Biochemist: The target is a putative quinol monooxygenase from Celeribacter.

Target sequence: MYKFIITIDLQKDTRDMILARAPAAQKATREEPGCIAYDFYTCTDNPDRLVFVETWRDEAAHAEHMEYEHTKSFIAFHEQFHKSLTFETINIASPTD

Starting minibinder: MEERYEIDGIPAVIRPLDPDNPHNFSIELENVGNIPGIFFEVYELYRYYRAKVEREAREAEAQ

Here is the predicted structure of the unmutated complex.
């Protein structure tokens, strides 16, 4: 099981445009067979920070997610507004090993 | 320890998060902005680095 935490510091005043698209992105992503969780969070004291927390059955499921058109479209939209990006990967113990 | 890479002239730092699990790491970029495809380039760096870790483990086992 793989967890990804993506922390984005945004250009000023762009958060709400990205959040307006979040429900559609969450719906489409959560329908993918390998998606366990797909959630967006805001920072209580920093209006220009978004955190994406994703949980996938395995890395192959996340690789498939990155190939969907709805994923590419959402990324192409929000990446325009980044100032910084942190991508954290957490592998949670292999099943049956 | 941390490894330094570049994506389109922007420094990318890969940092281990767990010394006992090399699959747990972060990729950090600053001063990104309006660079088309930057997120996918970061994802490709992730895949490259993860494949490197996997290959090194296989090579060690084969010897």
């Amino acid at each position: 099981m793989y967890k990804f935490i993506i922390t984005i510091d945004l250009q000023k005043d762009t958060r709400d445009m990205i959040l307006a698209r979040a429900p559609a992105a969450q719906k489409a992503t959560r329908e993918e067979p390998g998606c366990i969780a797909y959630d967006f969070y805001t920072c209580t004291d920093n209006p220009d920070r978004l955190v994406f927390v994703e949980t996938w059955r395995d890395e192959a499921a996340h690789a498939e997610h990155m190939e969907y058109e709805h994923t590419k479209s959402f990324i192409a939209f929000h990446e325009q507004f980044h100032k910084s990006l942190t991508f954290e990967t957490i592998n949670i113990a292999s099943p049956t090993d | 320890m941390e490894e330094r890479y570049e994506i389109d002239g922007i420094p990318a730092v890969i940092r281990p998060l767990d010394p006992d699990n090399p699959h747990n790491f972060s990729i950090e970029l600053e001063n990104v902005g309006n660079i088309p495809g930057i997120f996918f380039e970061v994802y490709e760096l992730y895949r490259y680095y993860r494949a490197k870790v996997e290959r090194e483990a296989r090579e060690a086992e084969a010897q």

Structural biologist: All the structures and binding effects here come from prediction, not from laboratory measurement.

Biochemist: One variant mutates binder Asn31 to Met and Phe40 to Met. True or false: it binds about as well as its parent, the starting design?

Structural biologist: True, as predicted, so the parent stays. Strand residue 31 keeps its backbone hydrogen bond to target Lys83. In the helix, Phe40 lies against target Met66, Lys72 and Ile75, whereas Met reaches only Met66, at no evident overall cost.

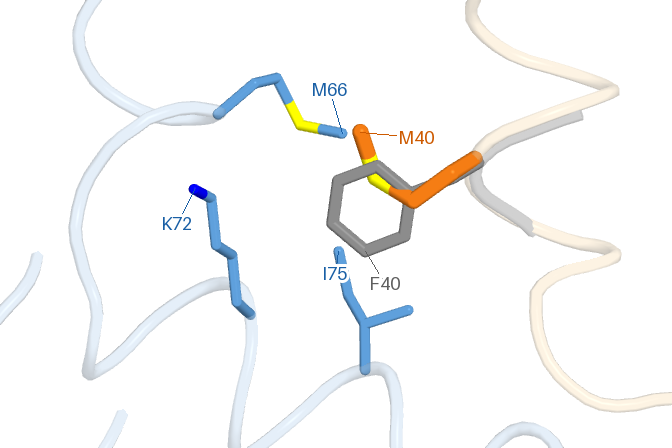
Binder Phe40 to Met, with the old side chain gray, the new one orange, and target Met66, Lys72 and Ile75 blue. In every panel, a dashed line is a polar contact in that particular model; the discussion ignores those that don't recur across predictions.

Biochemist: With Glu28 to Arg and Phe39 to Tyr, does the binder hold on as well?

Structural biologist: Even better, by prediction, and this becomes the parent. Strand residue Glu28 only grazes the target, while the longer Arg hydrogen-bonds to target Thr86. Helix residue 39 stays aromatic and nestled against target Met66, Ile75, His78 and Leu85, trading contact with Ile6 for Glu79. Either mutation could be responsible.

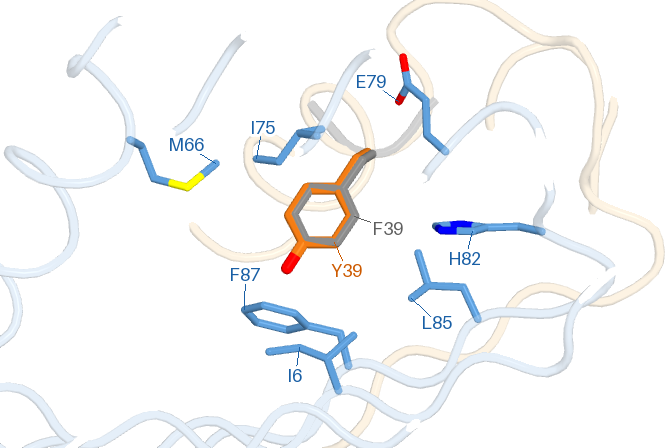
Binder Phe39 to Tyr, among target Ile6, Met66, Ile75, Glu79, His82, Leu85 and Phe87.

Biochemist: Where does a variant with Phe25 to Tyr, Ser26 to Ile and Asn31 to Tyr stand?

Structural biologist: Behind the parent in predicted binding. Along the strand, Tyr25 preserves the contacts with target Thr89, Ile26 adds target Thr86, and Tyr31 gains packing and a hydrogen bond at target His82. But binder Val32 loses its backbone bond to target Lys83, so poorer strand pairing may outweigh the additions.

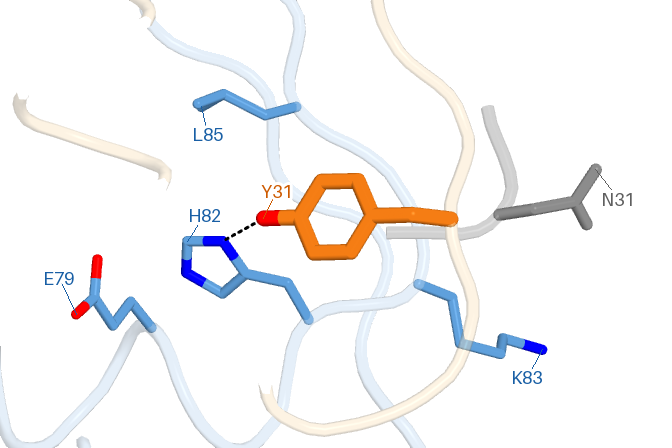
Binder Asn31 to Tyr, near target Glu79, His82, Lys83 and Leu85.

Biochemist: Do Pro11 to Thr, Glu30 to Thr and Asn31 to Tyr make the binder stickier?

Structural biologist: Yes, the model has it stickier, and all three carry forward. The pose shifts: residue 31 now pairs its backbone with target Leu85 instead of Lys83, a two-residue slide in strand register. Thr30 hydrogen-bonds to target Thr86, where Glu only brushed Lys83 and Ser84, and binder Asn24 moves along to target Ile92 and Ala93. Residue 11 makes no lasting contact either way. Threonine suits strands and may favor this alignment, though its effect isn't isolated.

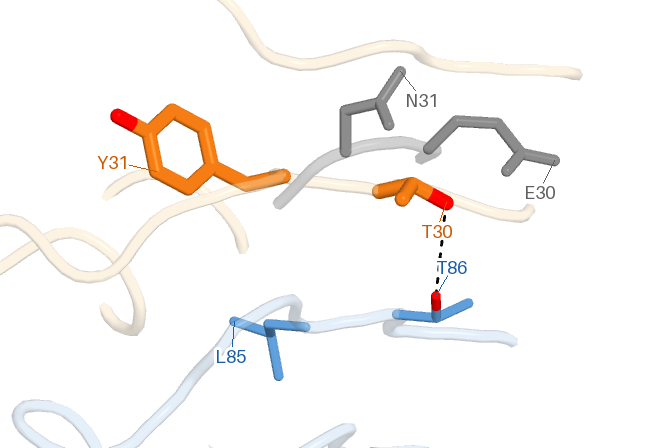
Binder Asn31 to Tyr and Glu30 to Thr, by target Leu85 and Thr86, with the old binder overlaid on the new pose.

Biochemist: Take Glu44 to Leu with Tyr46 to Ala, both in the helix. True or false: binding stays about the same?

Structural biologist: False; it is predicted to be weaker. Tyr46 rests on target Phe4, Phe87 and Thr89, while little Ala touches only Phe87. Residue 44 has no persistent contact as Glu or Leu. The pose also moves, and binder Asn24 loses target Ile92 and Ala93. I can't assign the loss to one mutation.

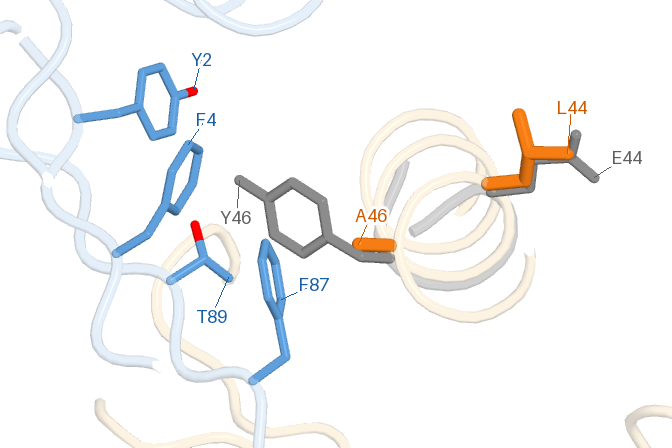
Binder Tyr46 to Ala and Glu44 to Leu, with target Tyr2, Phe4, Phe87 and Thr89.

Biochemist: Does the grip survive Asn24 to Lys, Tyr31 to Trp and Tyr46 to Val?

Structural biologist: No, the modelled grip is far weaker. In the loop, Lys24 gives up Asn's packing on target Ile92 and hydrogen bond to Ala93. Bulky Trp31 lies across target His82 through Leu85 but lacks the backbone bond to Leu85, and Val46 retains only target Phe87. Extra packing seems a poor substitute for those hydrogen bonds.

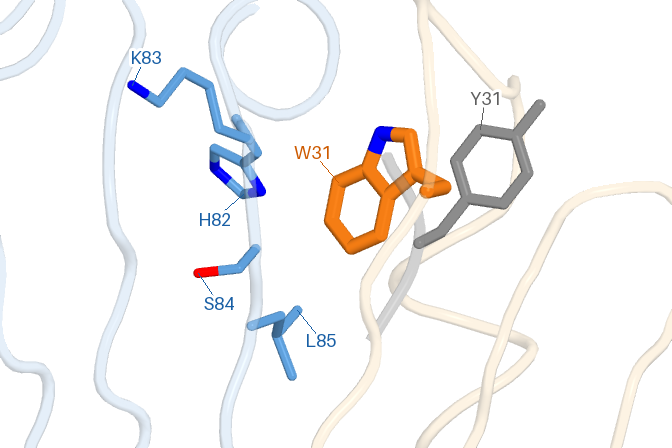
Binder Tyr31 to Trp, by target His82, Lys83, Ser84 and Leu85, with the old binder overlaid on the new pose.

Biochemist: How do Phe25 to Gln, Leu29 to Ile and Tyr31 to Leu compare with the parent?

Structural biologist: Far behind, in the prediction. All three keep their backbone bonds, to target Asn91, Phe87 and Leu85 respectively, and each adds a contact with that same partner. However, binder Asn24 and Thr30 lose their hydrogen bonds to target Ala93 and Thr86. Removing two aromatic rings might unsettle how the strand sits.

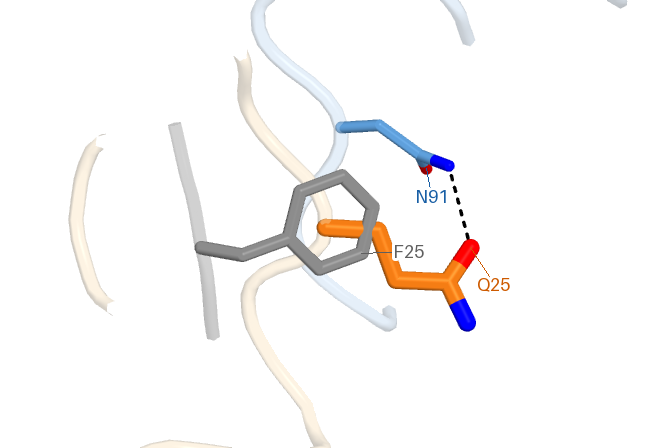
Binder Phe25 to Gln, beside target Asn91.

Biochemist: Is the binder stickier with Ile35 to Lys and Tyr46 to Ala?

Structural biologist: It is predicted to be, and this is the new parent. Loop residue 35 only skims target Glu79, before and after, though Lys brings a complementary charge. Ala46 again keeps just target Phe87, while binder Leu29 now packs on Phe87, Tyr39 regains target Ile6, and Asn34 switches its hydrogen bond from target Gln80 to His82. Since Ala46 also appears in a weaker variant, its effect seems to depend on the accompanying mutation.

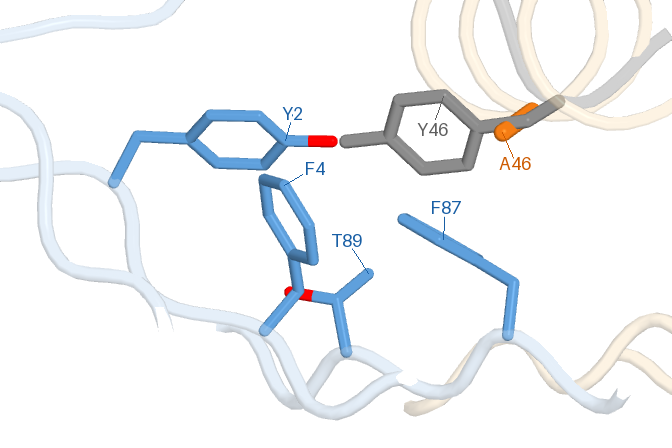
Binder Tyr46 to Ala, with target Tyr2, Phe4, Phe87 and Thr89.

Biochemist: For Thr30 to Glu with Asn34 to Ser, my claim is equal binding. True or false?

Structural biologist: False; computed binding is much worse. Glu30 loses the hydrogen bond to target Thr86, and the shorter Ser34 loses both bond and packing at target His82. Binder Phe25 pairs with target Thr89 again, as in the starting design, suggesting that one or both replaced side chains hold the newer register.

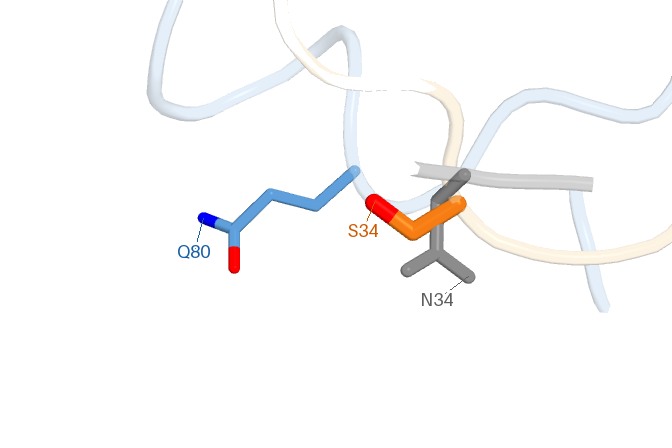
Binder Asn34 to Ser, near target Gln80, with the old binder overlaid on the new pose.

Biochemist: Does it hold on as well with Leu29 to Trp and Glu54 to Lys?

Structural biologist: No, far less well, the model says. Trp29 keeps the backbone bond to target Phe87 but loses Leu's packing there, perhaps because the large ring fits poorly. In the helix, Glu54 hydrogen-bonds to target Asn91, whereas oppositely charged Lys finds no stable partner.

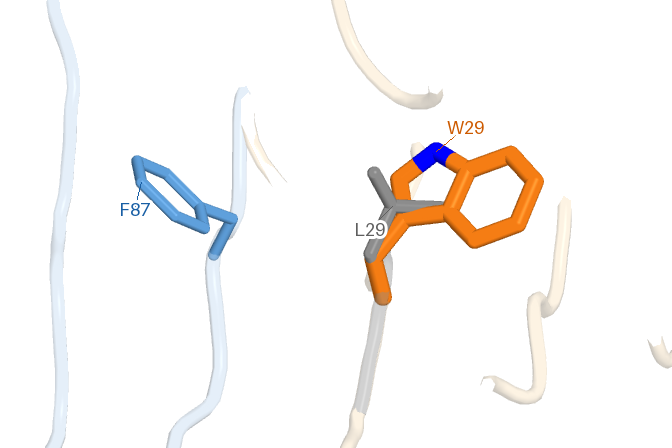
Binder Leu29 to Trp, beside target Phe87.

Biochemist: Where do Phe25 to Leu and Tyr31 to Trp leave it?

Structural biologist: Far behind the parent in predicted binding. Both backbone bonds survive, but Leu25 lacks the ring's packing against target Asn91. Elsewhere, binder Leu29 loses its packing on target Phe87, and binder Arg50 its salt bridge to target Glu59. Backbone pairing alone appears insufficient.

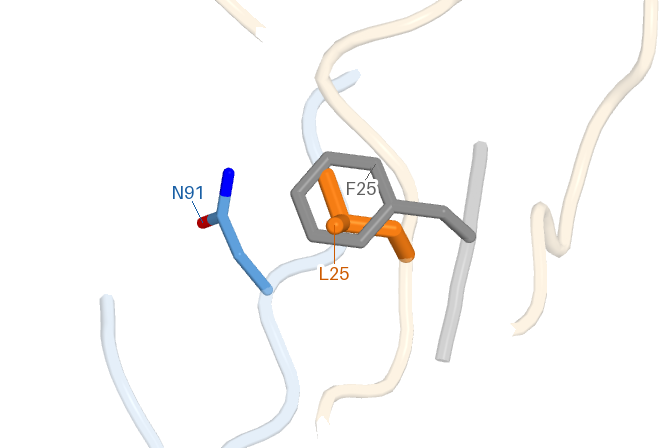
Binder Phe25 to Leu, next to target Asn91.

Biochemist: Do Gly33 to Gln and Arg50 to Ile make it stickier?

Structural biologist: No, much less sticky, by prediction. Loop residue Gly33 makes a backbone bond to target Lys83 that Gln loses, possibly because the loop needs glycine's flexibility. Helix residue Arg50 packs on target Tyr2, forms a salt bridge with Glu59 and hydrogen-bonds to Asn91. Nonpolar Ile touches Tyr2 and Thr89 but can supply neither polar link.

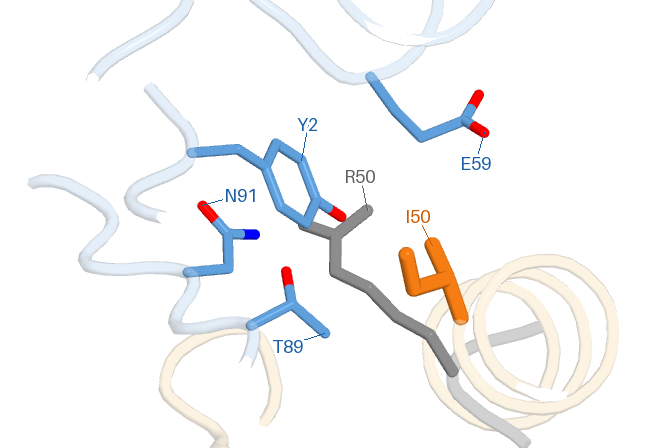
Binder Arg50 to Ile, with target Tyr2, Glu59, Thr89 and Asn91.

Biochemist: True or false: a variant with Phe25 to Tyr and Arg50 to Ala matches the parent?

Structural biologist: False; it is expected to bind worse. Tyr25 preserves Phe's contacts with target Asn91, while Ala50 is too short to reach any of Arg's partners. That makes position 50 the likelier cause, though binder Leu29 and Tyr39 also lose some packing.

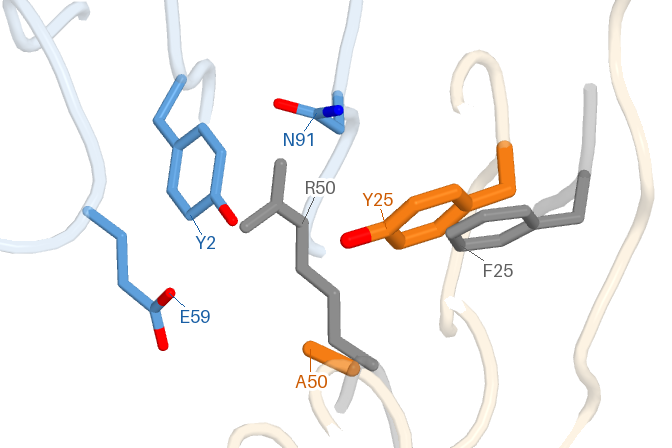
Binder Phe25 to Tyr and Arg50 to Ala, with target Tyr2, Glu59 and Asn91.

Biochemist: Is the hold maintained with Asn21 to Phe, Leu29 to Asn and Glu54 to Tyr?

Structural biologist: No, the predicted hold weakens. In the loop, Asn21 scarcely reaches target Ala93, whereas Phe covers Ala93, Ser94 and Pro95. But polar Asn29 loses the packing on target Phe87, and Tyr54 the hydrogen bond to target Asn91. The new peripheral contacts apparently don't compensate.

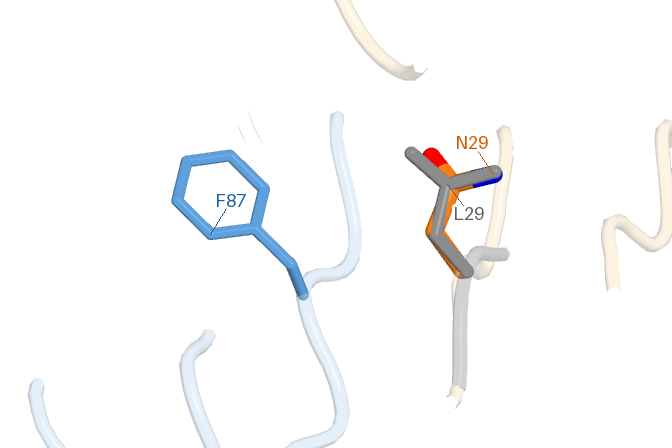
Binder Leu29 to Asn, beside target Phe87.

Biochemist: How does a variant with Phe25 to Leu and Val32 to Arg rank?

Structural biologist: Below the parent in modelled binding. Strand residue 32 hardly touches target Lys83 and Ser84 either way, although Arg puts a positive charge near that lysine. Leu25 again loses packing on target Asn91, and binder Leu29 again loses it on target Phe87, hinting that the ring at 25 helps seat the strand.

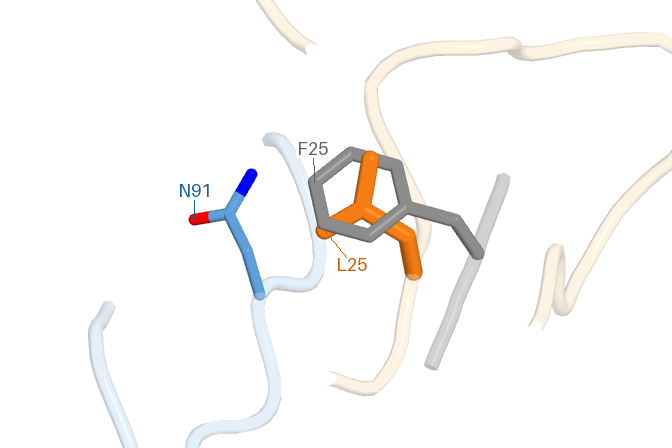
Binder Phe25 to Leu, by target Asn91.

Biochemist: Would Ser26 to Thr, Thr30 to His and Asn34 to Leu make it stickier?

Structural biologist: No, it is predicted to be far less sticky. His30 and Leu34 lose the hydrogen bonds to target Thr86 and His82, packing instead on Ser84 and on Glu79 and Gln80, respectively. Residue 26 moves from target Ile90 to Glu88 as the strand slips back. Both variants that replace Thr30 and Asn34 thus return to the starting register.

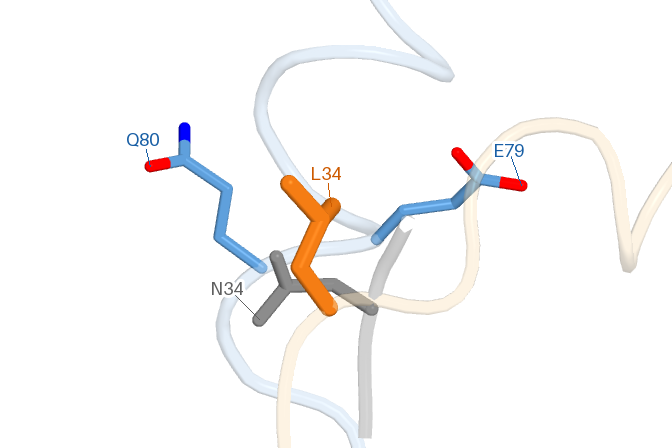
Binder Asn34 to Leu, near target Glu79 and Gln80, with the old binder overlaid on the new pose.

Biochemist: Which design is best overall?

Structural biologist: The current parent, carrying Pro11 to Thr, Glu28 to Arg, Glu30 to Thr, Asn31 to Tyr, Ile35 to Lys, Phe39 to Tyr and Tyr46 to Ala. It is predicted to bind far better than the start, with a confidently modelled interface.

Its sequence: MEERYEIDGITAVIRPLDPDNPHNFSIRLTYVGNKPGIYFEVYELARYYRAKVEREAREAEAQ

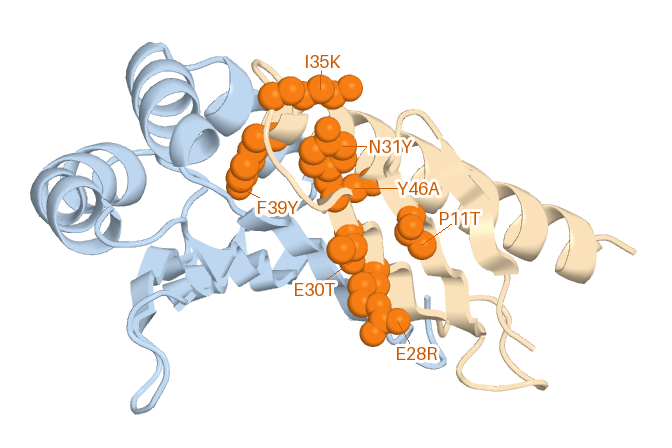
The final complex, with the target pale blue, the binder pale orange, and side chains that differ from the start as orange spheres.

Biochemist: So what does this target want from a binder?

Structural biologist: The predictions favor a strand paired along its own, with binder residues 25, 27, 29, 31 and 33 bonded to target Asn91, Thr89, Phe87, Leu85 and Lys83. They favor Phe at 25, a medium hydrophobic Leu at 29, Tyr at 31 and Gly at 33. Compact hydrogen-bonding side chains, Asn24, Thr30 and Asn34, appear to secure that register, with Arg28 lying over target Thr86 and Glu88.

On the binder's helix, aromatics at 39, 40 and 43 cover the surface around target Met66, although 40 seems to tolerate Met and nearby 46 can be small. Positive Arg50 suits target Glu59, and both it and Glu54 hydrogen-bond to target Asn91.

The predictions discourage Trp at 29 or 31, losing the ring at 25, uncharged replacements for Arg50, and trading these hydrogen bonds for extra packing. Because the mutations come in groups, each single-position preference remains an inference.